Q: What surface does this nanobody cover on its target, a universal stress protein from Halomicrobium salinisoli?

Target: MDAILCAVDGSDRASEAFERALEIAEVTRADLHLLHVVDRTRVGEPALSSGELLVIEREDEGRELLERLADRAREAGVDVETRTCRGDPADEVLRQTEAADADLLVLGARGTDHEERLGTVTRRVCGTCDRRLMVV

Starting nanobody: QVQLQESGGGLVQAGGSLRLSCAASGSISSINWMGWYRQAPGKEREFVAGIFSFGFTNYADSVKGRFTISRDNDTVYLQMNSLKPEDTAVYYCAARHGYDPELRTRESYWGQGTQVTVSS

Modelled complex:
């Protein structure tokens, strides 16, 4: 196992997914890739003319989250890289998994809305991903 | 401390099967991973298969599709099918604690090893 990609969004399930990805990376000595996607369709407000300030704020929040998680990974001795992207979360997760040539993709079952059902992003990725997939 | 006891090694002809067992005892509540390594004469010890407490498994490329790791409580099993002479080695059970942020450490434990010999 050489590379693990873990997508994070600040949710409880994404935090659990990160912990599992980290445990696997520790034992296997795999590189850990942390991905945060800013969904432009989720940041637009009807009153805003461009939405660009909201996208920048979400990117800043994502960078802070990724820095905290990367610090945790480095403390455990795991090689980690972080990446922030804009776009459709499911499409970007799949694209970045291929770009990193990840052997394992790790996702949370739900996003930040904390509902009992599988999140839309996770459902779409489950239906398309051709790599080993862990849903936490 | 953790003690690991392997069993199930032996002599088998190529194409045959063996099942290794490893029982863990002692201070085992924080063990989050168990697995198998092997060492052939004159070679370095190499990873074979591992299983995490949450069920995730991984295998060396050389054994994928032939070996299966499984866990029942504190015992881990390695089912070895379609054995080849190249699988001849001493097989070691290993176990690890997860990283303990309070102690800032993790520990690995090893069994004494069990010989597997595959004749052609």
């Amino acid at each position: 196992m050489d590379a693990i990609l873990c997508a994070v969004d600040g949710s409880d399930r994404a935090s659990e997914a990160f912990e599992r990805a980290l445990e696997i990376a520790e034992v296997t000595r795999a590189d850990l890739h942390l991905l945060h996607v800013v969904d432009r369709t989720r940041v637009g407000e009807p009153a805003l003319s461009s939405g660009e300030l909201l996208v920048i704020e979400r990117e800043d929040e994502g960078r802070e989250l990724l820095e905290r998680l990367a610090d945790r990974a480095r403390e455990a001795g795991v090689d980690v890289e972080t990446r922030t992207c804009r776009g459709d979360p499911a499409d970007e997760v799949l694209r970045q998994t291929e770009a990193a040539d990840a052997d394992l993709l790790v996702l949370g079952a739900r996003g930040t809305d904390h509902e009992e059902r599988l999140g839309t992003v996770t459902r779409r990725v489950c239906g398309t991903c051709d790599r080993r997939l862990m849903v936490v | 401390q953790v003690q690991l006891q392997e069993s199930g090694g032996g002599l088998v002809q190529a194409g045959g099967s063996l099942r290794l067992s490893c029982a863990a005892s002692g201070s085992i509540s924080s063990i989050n991973w168990m697995g198998w390594y092997r060492q052939a004469p004159g070679k370095e010890r190499e990873f074979v298969a591992g299983i995490f407490s949450f069920g995730f498994t991984n295998y060396a490329d050389s054994v994928k599709g032939r070996f299966t790791i499984s866990r029942d409580n504190d015992t881990v099993y390695l089912q070895m099918n379609s054995l080849k002479p190249e699988d001849t080695a001493v097989y070691y059970c290993a176990a690890r604690h997860g990283y303990d942020p309070e102690l800032r450490t993790r520990e690995s434990y090893w069994g004494q090893g069990t010989q597997v010999t595959v004749s052609s």

A: It covers a helix and neighbouring strands, where target Ile24, Val27, Leu104 and Met134 form a hydrophobic patch beside acidic Glu23 and Glu26. Numbering is sequential along each chain, not by an antibody scheme. All structures and binding effects here are computed, and none has been tested experimentally.

Q: What does W33F/G98R do to the nanobody?

A: The modelled interaction gets stronger, and this design becomes the template. In CDR1, Phe33 keeps tryptophan's contact with target Val27. In CDR3, Arg98 forms a salt bridge to target Glu23 that glycine cannot offer. Binder Asn32 also gains a hydrogen bond to Glu23, and Tyr99 one to the backbone of target Glu75. Either change could be responsible.

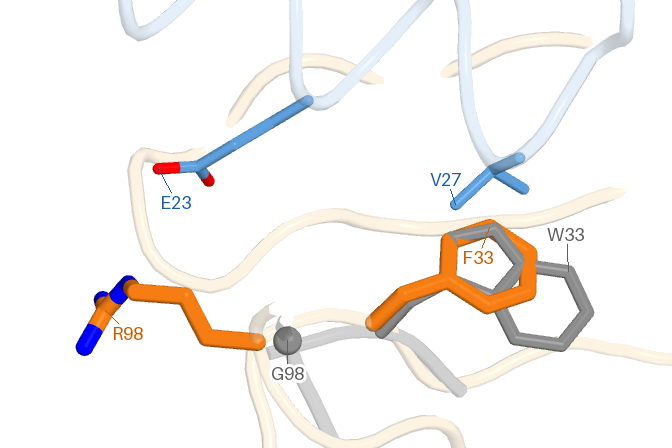
W33F/G98R beside target Glu23 and Val27, with old side chains gray, new ones orange and target residues blue. Throughout, dashed lines are the polar contacts of just the one model drawn; a bond that most other predictions lack is treated as absent in the text.

Q: How about F52I/F54V/R96T?

A: Predicted binding is greatly reduced. In CDR2, Ile52 still meets the helix, but Val54 only grazes target Ile24, where phenylalanine also covered Arg20, Glu23 and Met134. Thr96 loses arginine's contacts with target Glu26 and Val27, and the nanobody shifts.

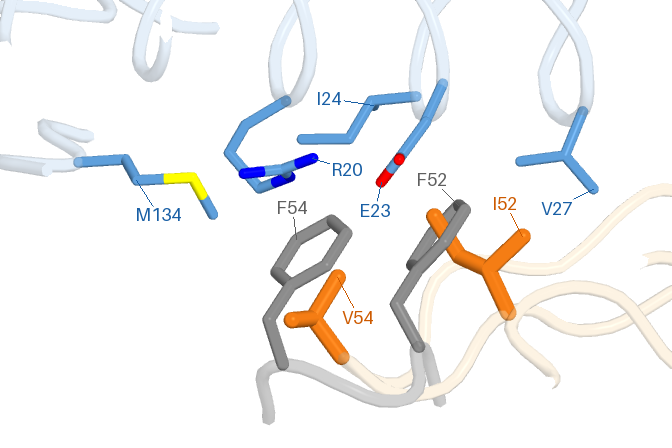
F52I/F54V with target Arg20, Glu23, Ile24, Val27 and Met134.

Q: And F33R/F54R?

A: This design is far less likely to bind, by the model. No reliable arrangement emerges, plausibly because charged side chains replace rings that lay against hydrophobic target Val27, Ile24 and Met134.

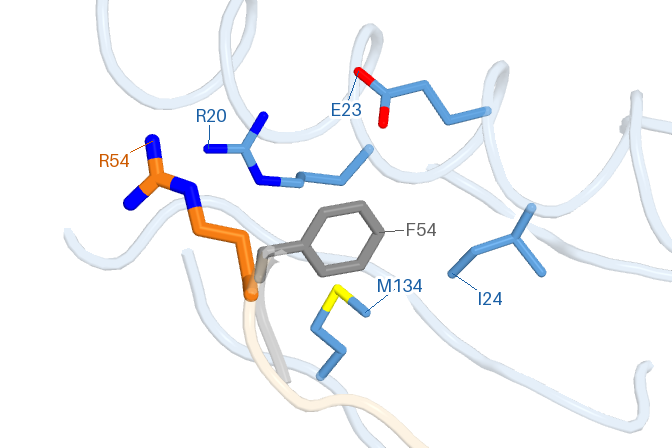
F54R laid onto the template's pose, near target Arg20, Glu23, Ile24 and Met134.

Q: What happens with F56W/R98Q/Y99T?

A: The modelled interaction gets much weaker. Trp56 touches the same target residues as phenylalanine: Met1, Ile24, Leu104, Arg132 and Met134. Neutral Gln98, however, loses the salt bridge, and Thr99 lets go of target Glu75 and Ala76. New salt bridges elsewhere apparently do not compensate.

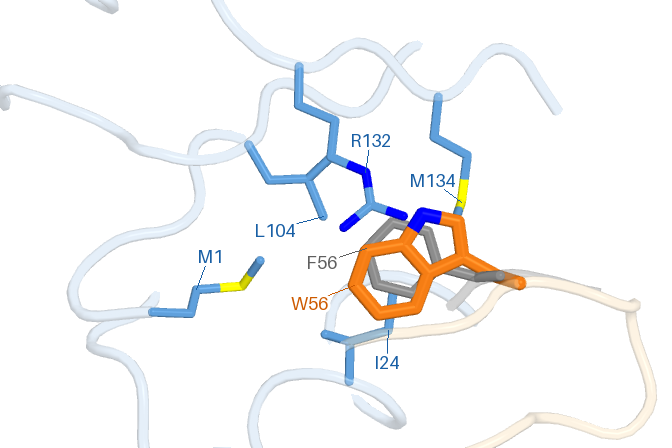
F56W among target Met1, Ile24, Leu104, Arg132 and Met134.

Q: What about R96T/Y99S?

A: Predicted binding is about unchanged, and the template stays. Arg96's hydrogen bond to the backbone of target Glu26 disappears, as do its Val27 contact and Tyr99's hold on target Glu75 and Ala76. These contacts seem dispensable, which points to the CDR2 changes as the trouble in F52I/F54V/R96T.

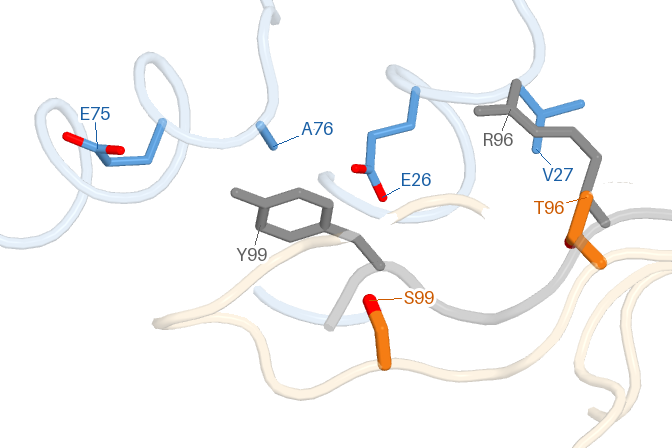
R96T/Y99S near target Glu26, Val27, Glu75 and Ala76.

Q: How does F52L/R96Y/R98H fare?

A: It is expected to hurt badly. The model cannot place the nanobody with confidence. Leucine may fit target Ile24 and Val27 less well than Phe52's flat ring, and mostly neutral histidine is a poor substitute in Arg98's salt bridge.

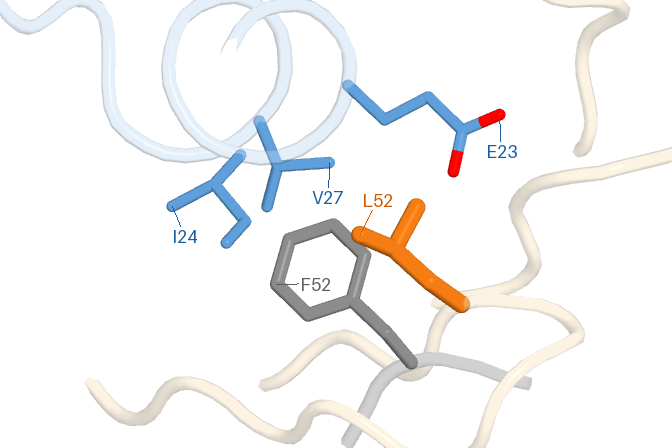
F52L beside target Glu23, Ile24 and Val27.

Q: And F54V/R96K/R104K?

A: Predicted binding drops sharply. Val54 just brushes target Met134, apparently too short to span the surface phenylalanine covered. Lys96 keeps the contact with target Val27, while Lys104 loses a marginal one with target Glu75. The nanobody shifts, bringing its Arg98 near the like charge of target Arg20.

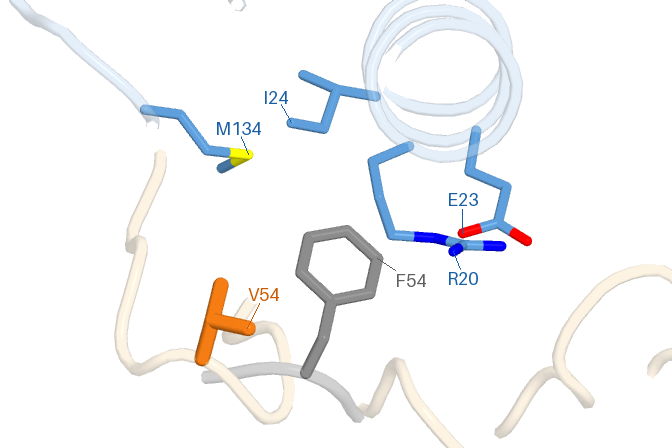
F54V with target Arg20, Glu23, Ile24 and Met134.

Q: What follows from F52I/F56Y?

A: Binding becomes much less likely, by the model, with no dependable pose. Position 52 loses its ring, and Tyr56 adds a hydroxyl in the largely nonpolar site around target Ile24, Leu104 and Met134. Either could be costly.

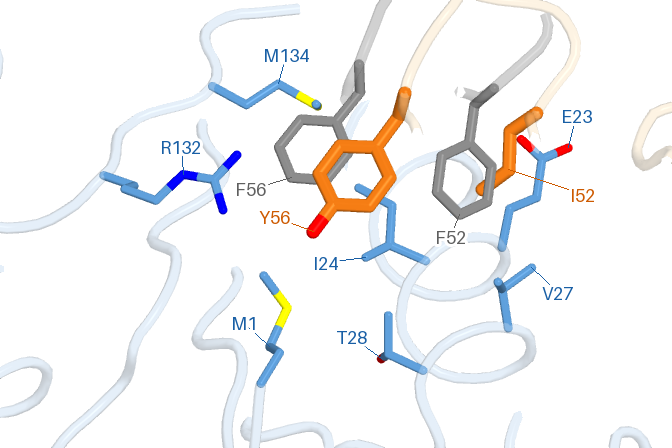
F52I/F56Y near target Met1, Ile24, Val27, Arg132 and Met134.

Q: How about F33L/N58T/R98G?

A: The modelled interaction gets weaker. Thr58 rests against target Thr28, which asparagine only skimmed, but Leu33 hardly reaches target Val27 and Gly98 gives up the salt bridge. Binder Asp61 also comes near target Asp2, a possible repulsion.

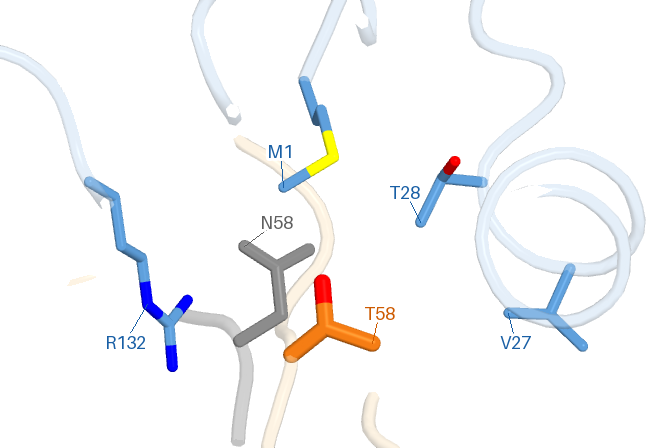
N58T near target Met1, Val27, Thr28 and Arg132.

Q: And F52M/F56P/N58K?

A: A large loss of binding is predicted, and the placement is uncertain. The rings at 52 and 56 both leave the target's hydrophobic patch, proline may distort CDR2, and Lys58 puts positive charge near target Arg132.

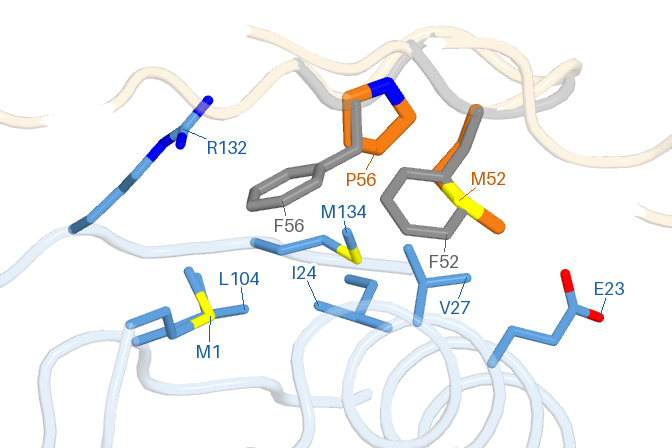
F52M/F56P laid onto the template's pose, near target Ile24, Val27, Leu104, Arg132 and Met134.

Q: What does F54W/R98H/R106F do?

A: It weakens the modelled interaction greatly. Trp54 covers much the same surface as phenylalanine and hydrogen-bonds to target Glu23. Phe106 trades a hydrogen bond to the backbone of target Ala76 for contact with Ala76 and Glu26. But Glu23 loses both the salt bridge from position 98 and the bond from binder Asn32, which may outweigh those gains.

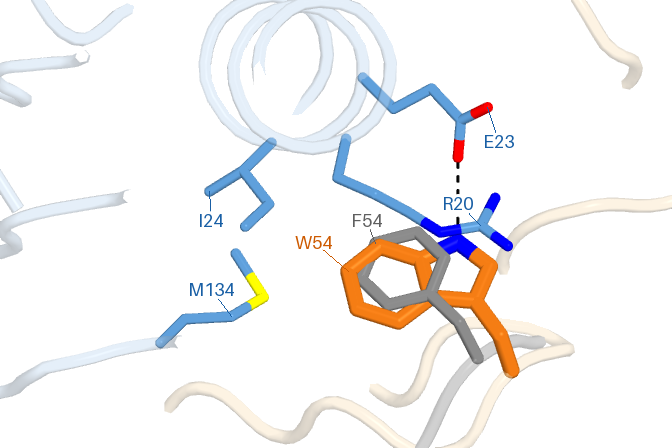
F54W with target Arg20, Glu23, Ile24 and Met134.

Q: What about T57A/R96K?

A: Predicted binding is reduced. Ala57 retains the backbone hydrogen bond to target Arg132, and Lys96 still touches target Val27 but loses the bond to Glu26. R96T/Y99S lost that bond without evident cost, so the contacts leave this result unexplained.

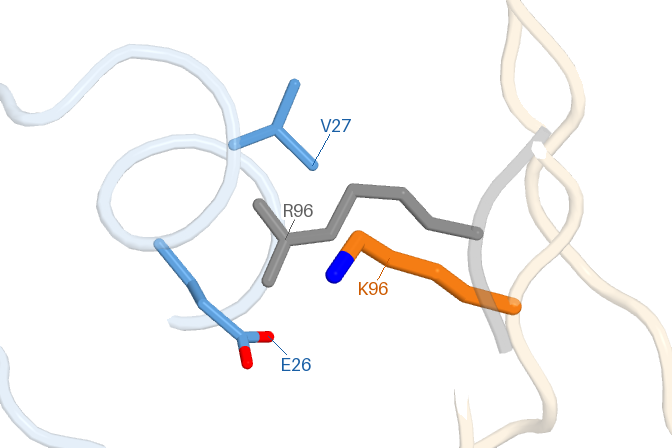
R96K beside target Glu26 and Val27.

Q: And F52K/F54D/R106P?

A: These changes are expected to hurt severely, and no convincing complex forms. Charges replace rings over the target's hydrophobic patch, with Asp54 probably close to target Glu23, while proline may constrain CDR3.

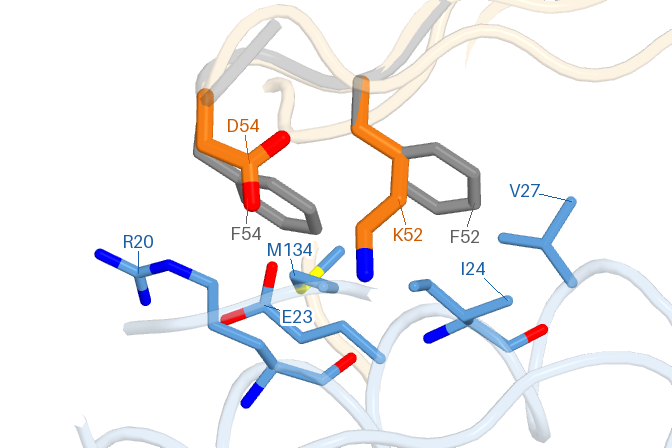
F52K/F54D laid onto the template's pose, near target Arg20, Glu23, Ile24, Val27 and Met134.

Q: How does F54W/F56I fare?

A: By the model, it is far less likely to bind, and its position is unresolved. Both side chains remain hydrophobic, so shape may matter: a larger ring and a branched chain may not fit around target Ile24 and Met134 as the phenylalanines did.

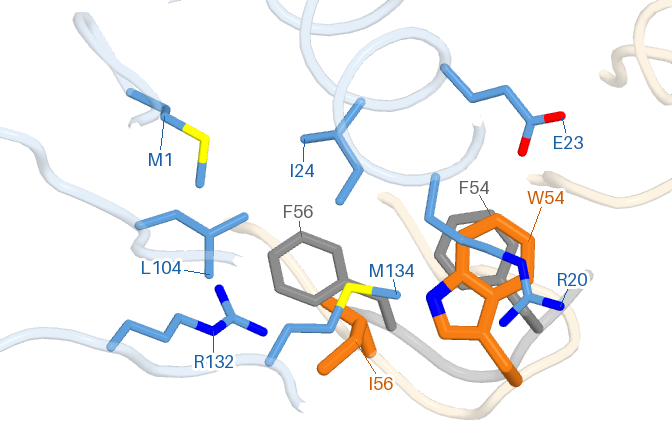
F54W/F56I near target Arg20, Ile24, Leu104, Arg132 and Met134.

Q: What happens with N32S/R96F/S108T?

A: Predicted binding is improved, making this the new template. Ser32 keeps the hydrogen bond to target Glu23 and now nestles against it. Phe96 drops the bond to target Glu26 but offers Val27 a nonpolar ring, and position 108 still has no lasting contact. Binder Arg98 adds salt bridges to target Glu19 and Glu26, perhaps because its neighbours now leave it room. No single change can be credited.

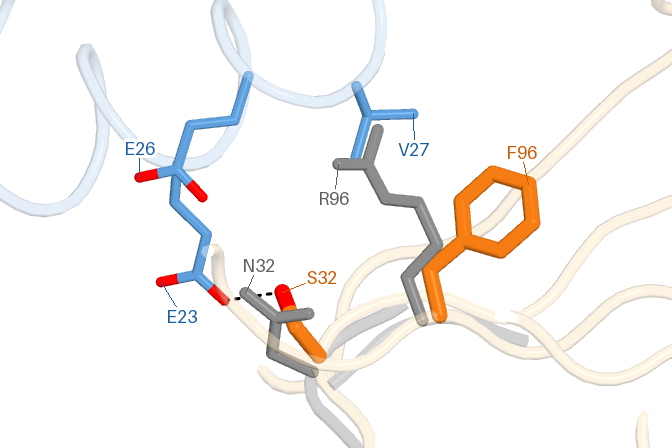
N32S/R96F with target Glu23, Glu26 and Val27.

Q: And F52Y/N58M?

A: The modelled interaction gets far weaker, with no trustworthy pose. Phe52 lay against target Glu23, Ile24 and Val27, where an added hydroxyl may not fit. Methionine, longer than the scarcely engaged Asn58, could also interfere.

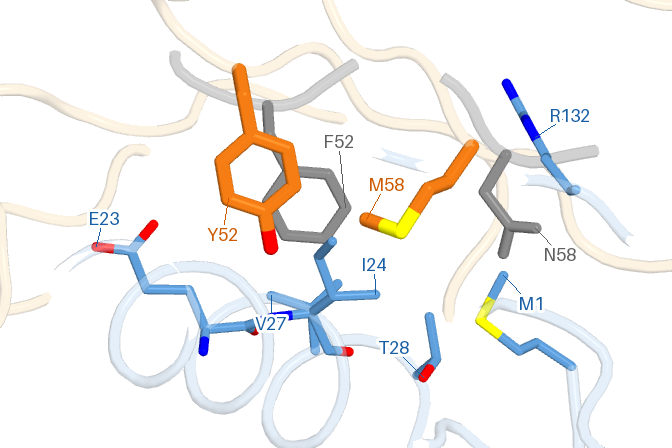
F52Y/N58M near target Met1, Glu23, Ile24, Val27, Thr28 and Arg132.

Q: Which design comes out best, and what does this target want?

A: The best carries N32S/W33F/R96F/G98R/S108T. It has a confidently modelled interface and much stronger predicted binding than the start.

Final nanobody: QVQLQESGGGLVQAGGSLRLSCAASGSISSISFMGWYRQAPGKEREFVAGIFSFGFTNYADSVKGRFTISRDNDTVYLQMNSLKPEDTAVYYCAAFHRYDPELRTRETYWGQGTQVTVSS

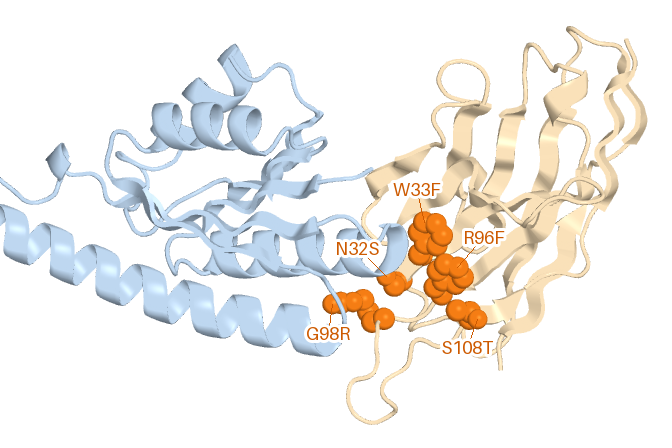
The whole final complex, with the target pale blue, the nanobody pale orange and side chains that differ from the start as orange spheres.

The predictions favor phenylalanine at binder positions 52, 54 and 56, covering the hydrophobic patch around target Ile24 and Met134, with Thr57's backbone bonded to target Arg132. They also favor Phe33 and Phe96 against target Val27, a small hydrogen-bond donor at 32 for target Glu23, and Arg98 among target Glu19, Glu23 and Glu26, despite nearby Arg72. Binder Tyr99 seems less important.

They disfavor charged, smaller or bulkier replacements for the CDR2 rings, and loss of the positive charge at 98. Every design altering those positions in a template fares worse in the model, though changes always come in groups, so each residue's share remains an inference.